# Reading a Minibinder Interface on the Protease Prp

## The two chains and the site

Target, ribosomal processing cysteine protease Prp (possibly one domain of it): MITAKFKKKNNQIYWYQVNGHAGFANIGNDIVCAGVSALYITVTNALLSFGKTFERDEGYFILDPTDKELASLKILYDGIVSIAEQYPEHVKVEE
Binder, the 64-residue starting minibinder: SLTINFSNLKNPEQAKKFLSAIVKALKTGDVEEFAKEVGISLEDAKKILEVFSKNVPEFEKFLE

This is the structural model for those sequences.
Amino acid sequence: MITAKFKKKNNQIYWYQVNGHAGFANIGNDIVCAGVSALYITVTNALLSFGKTFERDEGYFILDPTDKELASLKILYDGIVSIAEQYPEHVKVEE
Amino acid sequence: SLTINFSNLKNPEQAKKFLSAIVKALKTGDVEEFAKEVGISLEDAKKILEVFSKNVPEFEKFLE
């Protein structure tokens, strides 16, 4: 099970964490796990490059997000929600 | 050419290339080329493309 956690203030994400393993197929062939990892890694790398995202409490904290942080976080959130809707036994979103 | 080993999908460059390949396949409809490029079955290619199909315009903008 992959668990993606999102904390919001004023309907804006300020912290997120993605942990676990999808268990959809064997490690190395799990397209569900690969899809979540690709979103998580790509979005996290972009957020870190913007200079307002920091590792906190085993997740990532976003300080004073602007439009580009918010757009990036929306990509991560909407992407993982879409995966969780189609594979609810393998991916769970917690808010 | 992009061949993805899912156990090595911790590299940001490979993760971005994988997402870019997904968006390209969704825009062109060339599912067989995507499956060959990523190195997965056609069945698995269809599954992952379906997952990402709802958010294509925003993914494309983000990846530019």

Where does the binder sit? It covers a mostly greasy surface built from target helix residues such as Ile31, Ala34, Ala38, Leu39, Ile41 and Thr42, with Ile75 and Ile83 nearby. Charged target residues, among them Lys74, Asp78 and Glu85, lie around it.

What does the binder bring? Its N-terminal loop offers Phe6 and Leu9, and helix 1 offers Pro12, Ala15, Lys16, Phe18 and Leu19. Helix 3 covers target Ile31, Ile83 and Tyr87, while Phe59 and Phe62 of helix 4 reach target Ile75. Binder Lys54 pairs with target Glu85, but binder Glu58 sits near target Asp78, a like charge.

The structures and the binding changes below are all a computer model's predictions; none has been observed in an experiment. "The baseline" is the best design so far.

## Helix 1, helix 4 and the Glu50 edge

Problem: Would the Ala15→Gly/Leu19→Ile/Lys54→Leu variant bind the target weaker than the baseline, or stronger?

Solution: Weaker, most likely, and by a large margin; the baseline stands. In it, binder Ala15 touches target Ile41, Leu19 covers target Ala38, Leu39 and Thr42, and Lys54 pairs with target Glu85. The model finds no reliable placement for the variant, so its contacts cannot be read. Uncharged Leu54 cannot keep the salt bridge, which may contribute, but the three replacements are not separated.

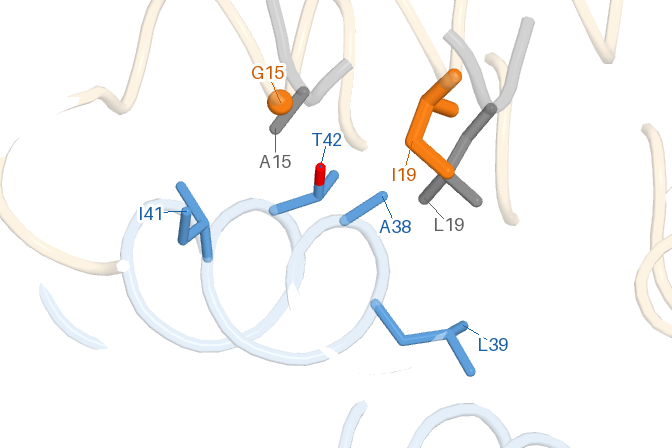
Close-up of Leu19→Ile and Ala15→Gly near target Ala38, Leu39, Ile41 and Thr42, with the old side chains gray, the new ones orange and the target's residues blue. Only one of the repeated predictions is pictured each time, with dashes for its possible hydrogen bonds; the description keeps to bonds found in a majority of the models.

Problem: Is Pro57→Asp, at the start of binder helix 4, likely to strengthen binding?

Solution: Yes, likely, so Asp57 joins the baseline. Neither Pro57 nor Asp57 holds a steady target contact. The modelled changes are next door: binder Glu58 now forms a salt bridge with target Lys74, and Phe59 reaches target Gly79. The benefit is therefore probably indirect.

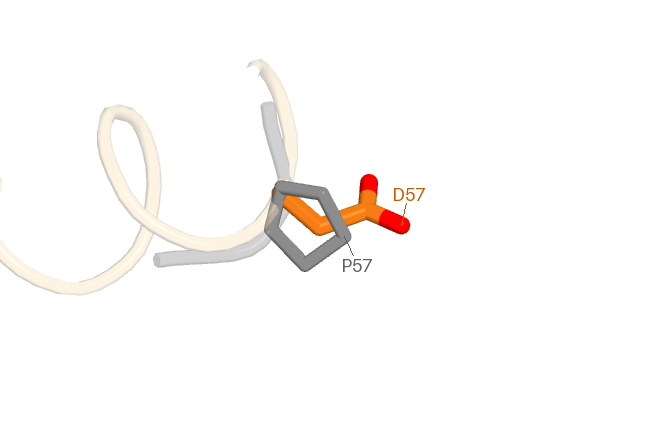
Close-up of Pro57→Asp, with no target residue close enough to be drawn.

Problem: When you have a moment, I would like to know how the Glu50→Thr variant, changed on binder helix 3, compares with the baseline in its affinity for the target.

Solution: It is predicted to match closely, and the baseline is kept. Glu50 only grazes target Gln86, and so does Thr50. Binder Leu19 picks up target Ala38, without a visible benefit. The side chain here probably matters little.

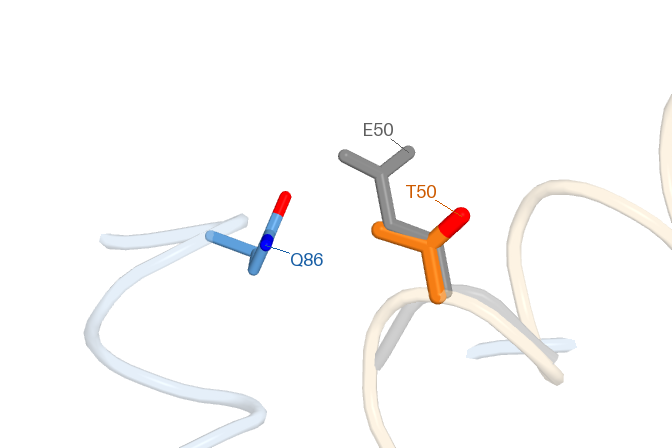
Close-up of Glu50→Thr beside target Gln86.

Problem: Might the Ala15→Asn variant be expected to bind the target more poorly?

Solution: Yes, poorer binding is expected, and Ala15 stays. Asn15 gains hydrogen bonds to target Ser37 and to the backbone of target Ala38, and it touches Ala38 as well as Ile41. Yet the whole pose shifts: binder Leu9 moves onto target Tyr40 and Thr44, while Pro12 loses target Ile41. A larger, polar side chain probably suits this greasy, close-fitting spot poorly, despite its new bonds.

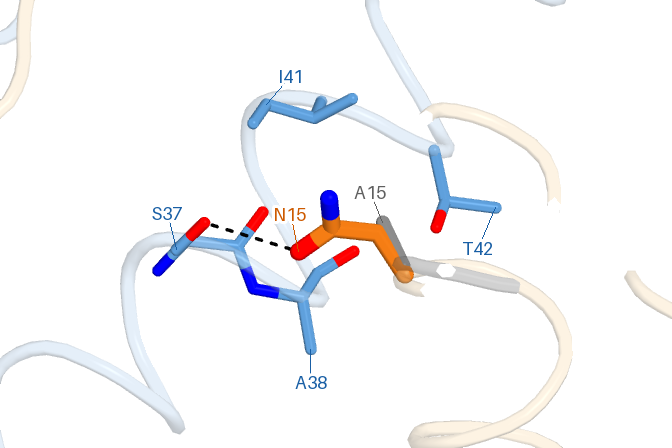
Close-up of Ala15→Asn near target Ser37, Ala38, Ile41 and Thr42.

## The loop, helix 1 and Glu50 again

Problem: Quick sanity check on Leu9→Phe/Phe18→Val: gain, loss, or wash?

Solution: Loss, and a large one by prediction; the baseline stands. Phe9 keeps target Ala34 and adds Ser37, and Val18 still meets target Ala34 and Ala38. The damage shows nearby: binder Lys16 loses its backbone hydrogen bond to target Thr42 and its packing there, and Leu19 loses target Leu39. Changing the size of two greasy side chains may upset how helix 1 sits, though neither can be blamed alone.

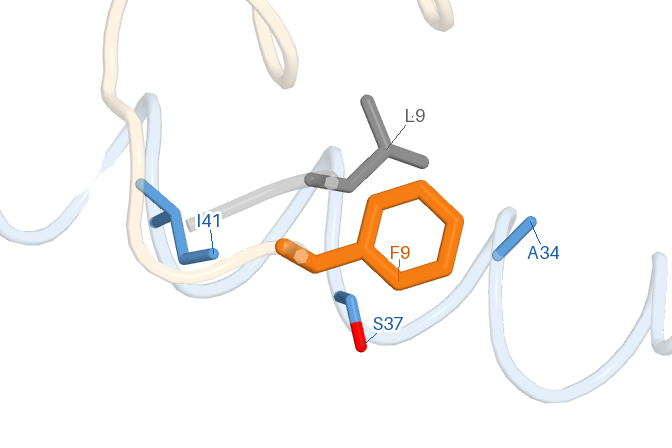
Close-up of Leu9→Phe near target Ala34, Ser37 and Ile41.

Problem: Would the Glu50→Asp variant bind the target weaker than the baseline, or stronger?

Solution: Probably neither; the two are predicted to be roughly equal, and Glu50 stays. Asp50 keeps the negative charge on a shorter side chain and, like Glu50, makes only slight contact with target Gln86. With so little at stake, a small change in length probably has little to act on.

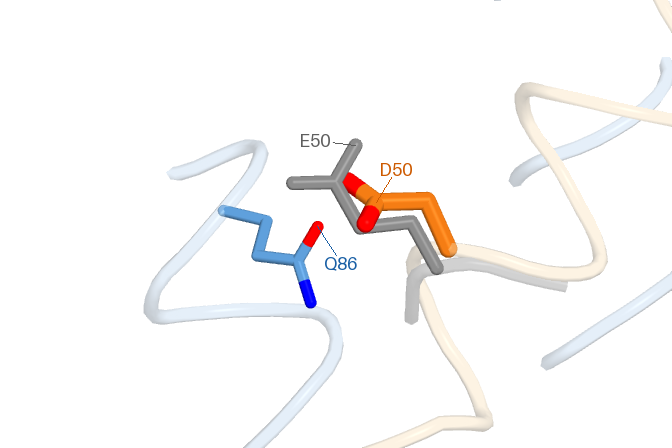
Close-up of Glu50→Asp beside target Gln86.

Problem: Is Glu50→Ala likely to strengthen binding?

Solution: No, it is probably neutral, and the baseline is unchanged. Ala50 gives up even the faint touch on target Gln86, while binder Glu58 now packs against target Lys74. Since removing most of the side chain costs nothing noticeable, its contribution here is probably small.

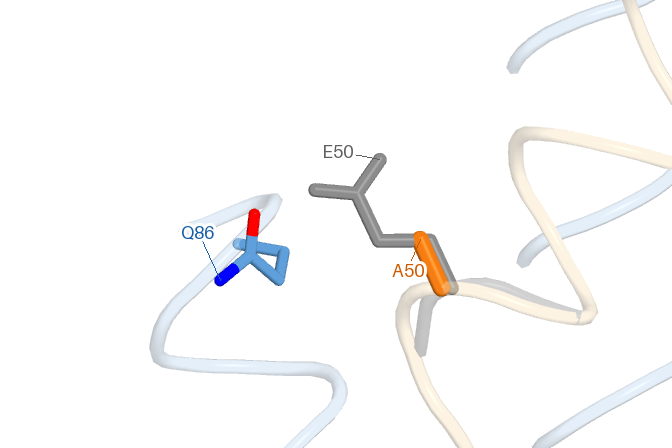
Close-up of Glu50→Ala beside target Gln86.

Problem: When you have a moment, I would like to know how the Leu19→Ala variant compares with the baseline in its affinity for the target.

Solution: It is predicted to fall short, so Leu19 stays. Leu19, on helix 1, packs against target Leu39 and Thr42; Ala19 makes only slight contact with target Ala38 and Thr42. The pose shifts, and binder Pro12 loses target Ile41 and Asn45 while Lys16 loses its backbone hydrogen bond to Thr42. New contacts from binder Leu9 and Phe18 do not make up for this. Ala is probably too small to fill the space.

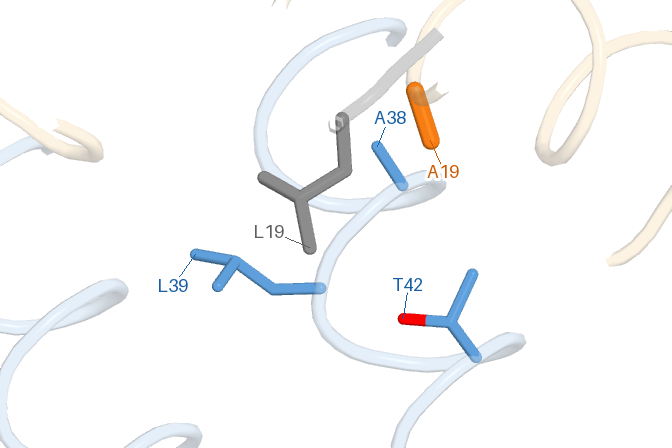
Close-up of Leu19→Ala near target Ala38, Leu39 and Thr42.

## The N-terminal loop and helix 1

Problem: Might the Phe6→Trp/Glu58→Asp/Leu63→Phe variant be expected to bind the target more poorly?

Solution: Yes, poorer binding is expected, and none of the three is kept. In the loop, Trp6 trades target Gly28 and Asn29 for Ile27 and Ile31, keeping Ala34. On helix 4, Asp58 keeps the salt bridge with target Lys74 but loses Ile75, and Phe63 drops a slight touch on target Thr42. Binder Phe52 also loses target Leu39. Asp's shorter side chain may explain the lost Ile75 contact, but the overall loss cannot be assigned.

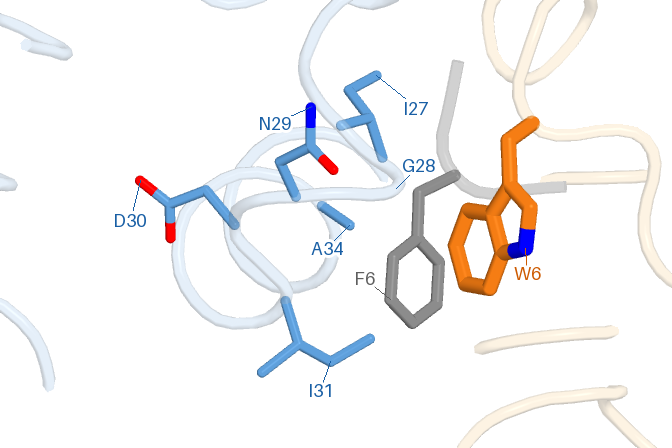
Close-up of Phe6→Trp near target Ile27, Gly28, Asn29, Asp30, Ile31 and Ala34.

Problem: Quick sanity check on Pro12→Tyr/Lys16→Leu, both on helix 1: gain, loss, or wash?

Solution: Loss, by prediction, and the baseline stands. Tyr12 keeps target Ile41 and Asn45 and adds Thr42. Leu16, however, barely meets Thr42, where Lys16 had packed and made a backbone hydrogen bond. Elsewhere, binder Lys47, Val51 and Phe59 each lose a target contact. The weakened hold on Thr42 may be part of the cost, but the pair is not separated.

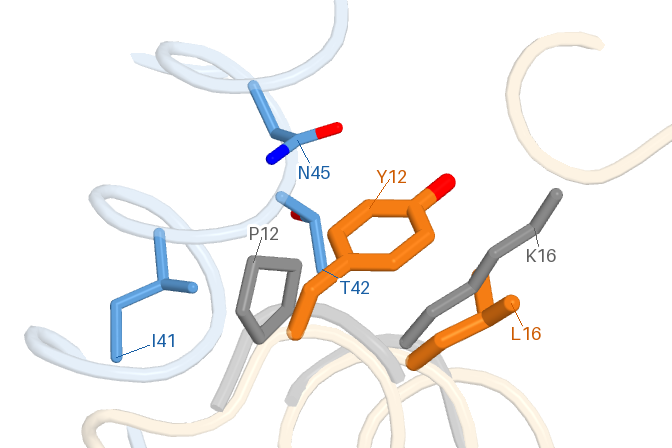
Close-up of Pro12→Tyr and Lys16→Leu near target Ile41, Thr42 and Asn45.

Problem: Would the Phe18→Met/Leu19→Met/Asn55→Thr variant bind the target weaker than the baseline, or stronger?

Solution: Weaker, most likely, and by a large margin; all three original residues remain. In the baseline, binder Phe18 covers target Ala34 and Ala38, Leu19 covers Leu39 and Thr42, and Asn55 hydrogen-bonds to target Ser82. The variant has no dependable modelled pose, so what replaces these contacts is unknown. Swapping aromatic Phe for flexible Met may loosen the packing, but that is only one of three candidates.

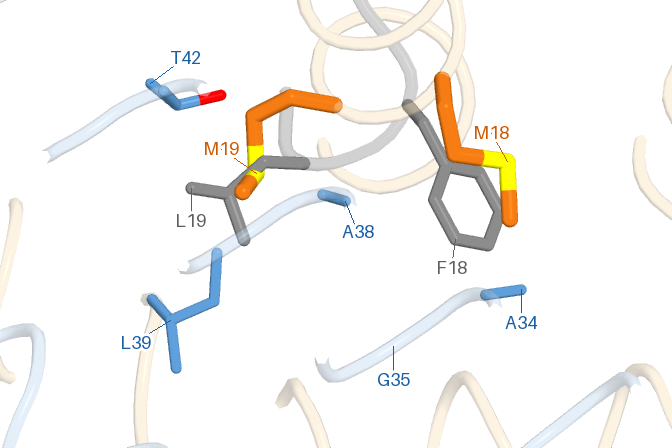
Close-up of Leu19→Met and Phe18→Met near target Ala34, Gly35, Ala38, Leu39 and Thr42.

Problem: Is Ser7→Glu, in the N-terminal loop, likely to strengthen binding?

Solution: No, it is probably neutral, and Ser7 stays. Ser7 brushes target Ile27 and Gly28, whereas Glu7 holds no steady contact. So slight a touch probably contributes little, and the added charge meets no partner in the model.

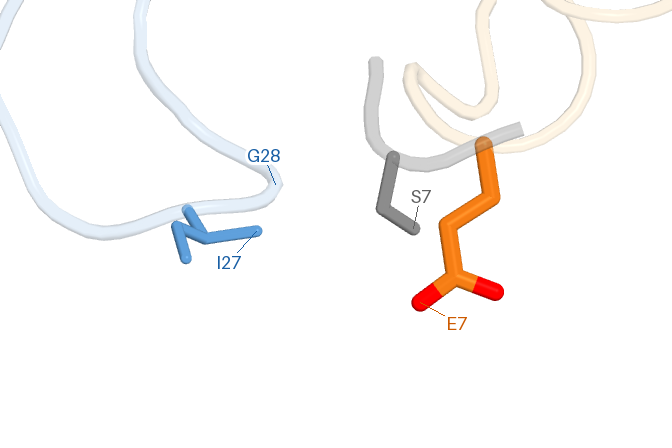
Close-up of Ser7→Glu near target Ile27 and Gly28.

## Helices 3 and 4

Problem: When you have a moment, I would like to know how the Asp44→Val/Phe52→Tyr/Phe59→Met variant compares with the baseline in its affinity for the target.

Solution: It is predicted to fall far short, and nothing is carried forward. On helix 3, Val44 still packs against target Ile31, and Tyr52 gains a hydrogen bond to the backbone of target Gly35 but loses Ile83. On helix 4, Met59 only grazes target Leu39 and Ile75 and loses Gly79. The thinner greasy contact may outweigh the new bond, though the three replacements cannot be told apart.

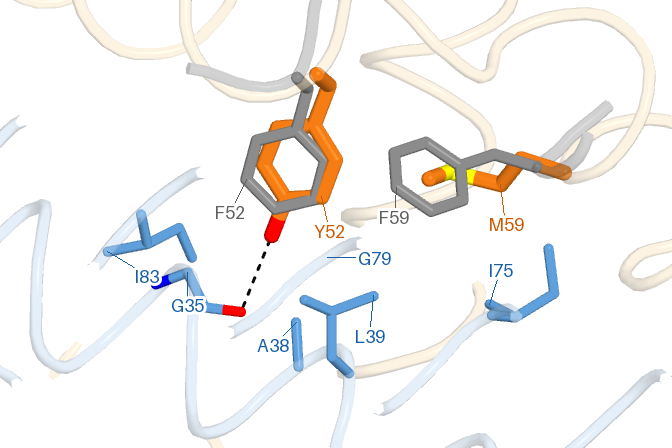
Close-up of Phe52→Tyr and Phe59→Met near target Gly35, Ala38, Leu39, Ile75, Gly79 and Ile83.

Problem: Might the Glu58→Gln/Phe59→Tyr variant be expected to bind the target more poorly?

Solution: No; it should bind better, and both replacements join the baseline. Gln58 gives up the salt bridge with target Lys74 but keeps Ile75 and forms a hydrogen bond to target Asp78. Tyr59 keeps Leu39 and Ile75, losing Gly79. Removing a negative charge beside Asp78 probably helps, although the share owed to Tyr59 is unknown.

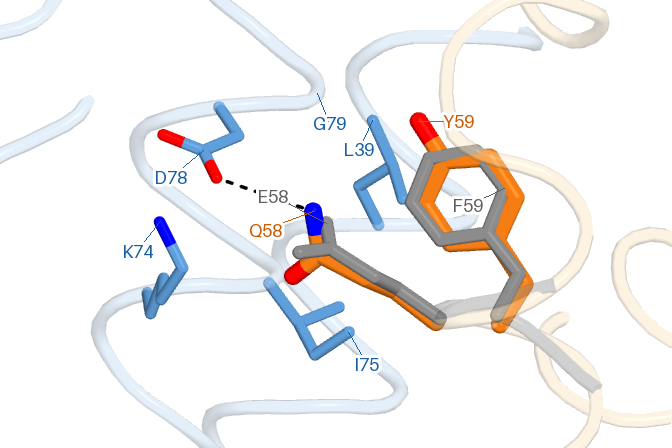
Close-up of Phe59→Tyr and Glu58→Gln near target Leu39, Lys74, Ile75, Asp78 and Gly79.

Problem: Quick sanity check on Asp44→Phe/Phe62→Asn: gain, loss, or wash?

Solution: Loss, and a large one by prediction; the baseline stands. Binder Phe62, on helix 4, packs against target Thr42, Val43, Ala46, Ser72 and Ile75, while Asp44 meets Ile31. The model gives the variant no trustworthy pose. Placing small, polar Asn where a large aromatic filled a greasy pocket is a likely cause, but Phe44 may share the blame.

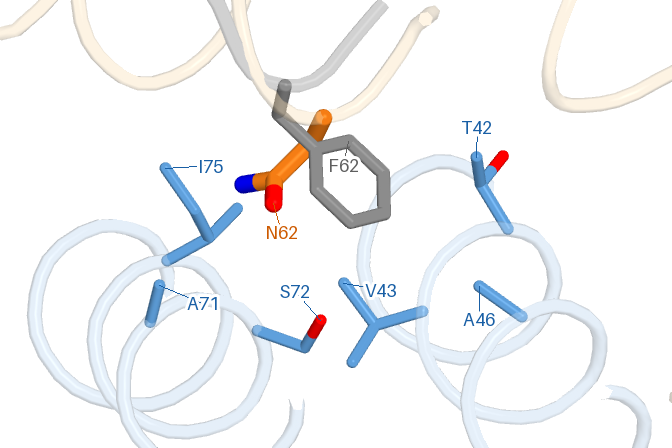
Close-up of Phe62→Asn, the variant laid onto the earlier design's pose, near target Thr42, Val43, Ala46, Ala71, Ser72 and Ile75.

## From the loop across to helix 3

Problem: Would the Phe6→Ala/Lys16→Arg/Tyr59→Leu variant bind the target weaker than the baseline, or stronger?

Solution: Stronger, most likely, and all three replacements are carried forward. Ala6 keeps only target Ala34, losing Asn29, Asp30 and Ile31. Arg16 preserves both the positive charge and the contacts with Thr42, including the backbone hydrogen bond. Leu59 merely grazes Ile75. Binder Ala15 and Leu19 both gain target Ala38, while Phe62 loses Thr42. These contacts do not clearly explain the gain, and no single replacement earns the credit.

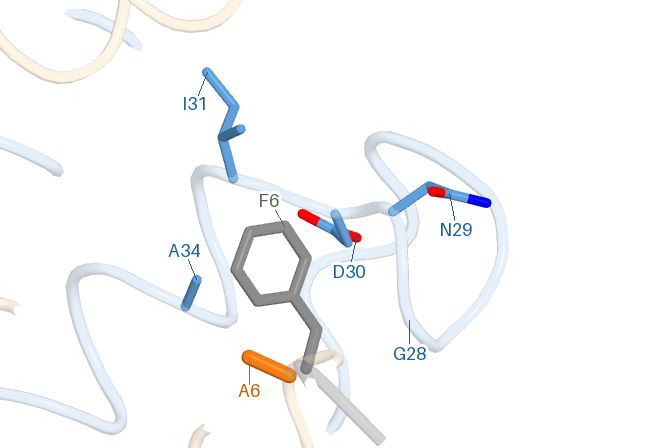
Close-up of Phe6→Ala near target Gly28, Asn29, Asp30, Ile31 and Ala34.

Problem: Is Phe18→Trp/Ile48→Trp likely to strengthen binding?

Solution: No, it probably weakens it, and by a large margin; Phe18 and Ile48 stay. Trp18 adds target Ile31 to Ala34 and Ala38. Trp48, on helix 3, goes from Ile31 alone to Ile31, Val32, Gly35, Ile83 and Tyr87. Meanwhile binder Lys47 loses Ile31, Val51 loses Tyr87 and Phe52 loses Gly35. The bulky rings may crowd out neighbors, but the two are not separated.

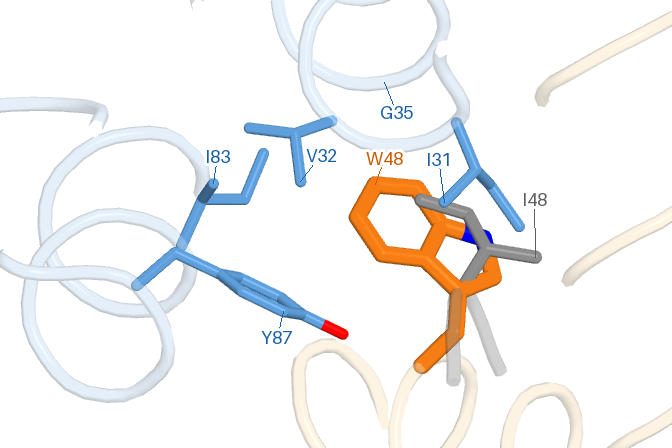
Close-up of Ile48→Trp near target Ile31, Val32, Gly35, Ile83 and Tyr87.

## The finished interface

The best design overall carries Phe6→Ala, Lys16→Arg, Pro57→Asp, Glu58→Gln and Phe59→Leu, and is predicted to bind far better than the start.

Final binder: SLTINASNLKNPEQARKFLSAIVKALKTGDVEEFAKEVGISLEDAKKILEVFSKNVDQLEKFLE

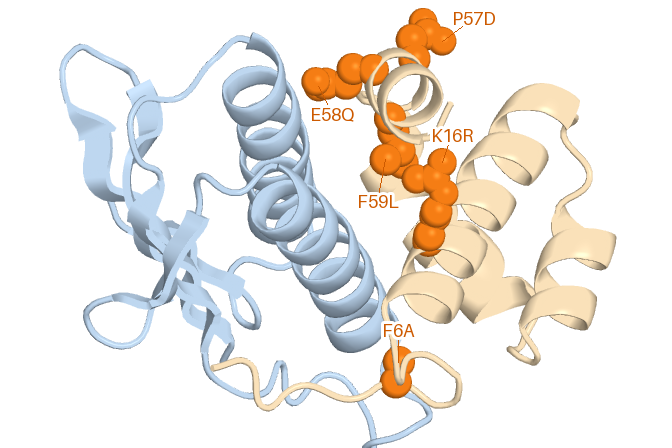
The whole final complex, with the target pale blue, the binder pale orange and the side chains that differ from the start shown as orange spheres.

## What this target wants from a binder

Which positions carry the interface? The predictions favor a snug, greasy helix 1. Ala15 should stay small and nonpolar: Asn alone weakens modelled binding. Leu19 should stay large enough to cover target Leu39 and Thr42, since Ala alone is worse. Phe18 is best kept, because Val, Met and Trp all appear in variants with large predicted losses, though never alone. Phe62 and Ile48 also look worth keeping, with the same caution.

Where does charge help? Lys or Arg at position 16 fits the better designs, and Lys54 can pair with target Glu85. Near target Asp78, neutral Gln58 looks preferable to an acid, though it was tested only alongside Tyr59. Asp57 is the clearest single gain, despite touching nothing.

Where is there freedom? Position 50 tolerates Thr, Asp and Ala, and position 7 tolerates Glu. Positions 6 and 59 remain uncertain, as every replacement there came with others.

What should be avoided? The predictions disfavor polar groups pushed into the greasy center and cavities left at Leu19. They also warn against counting contacts: several variants gain some and still come out worse.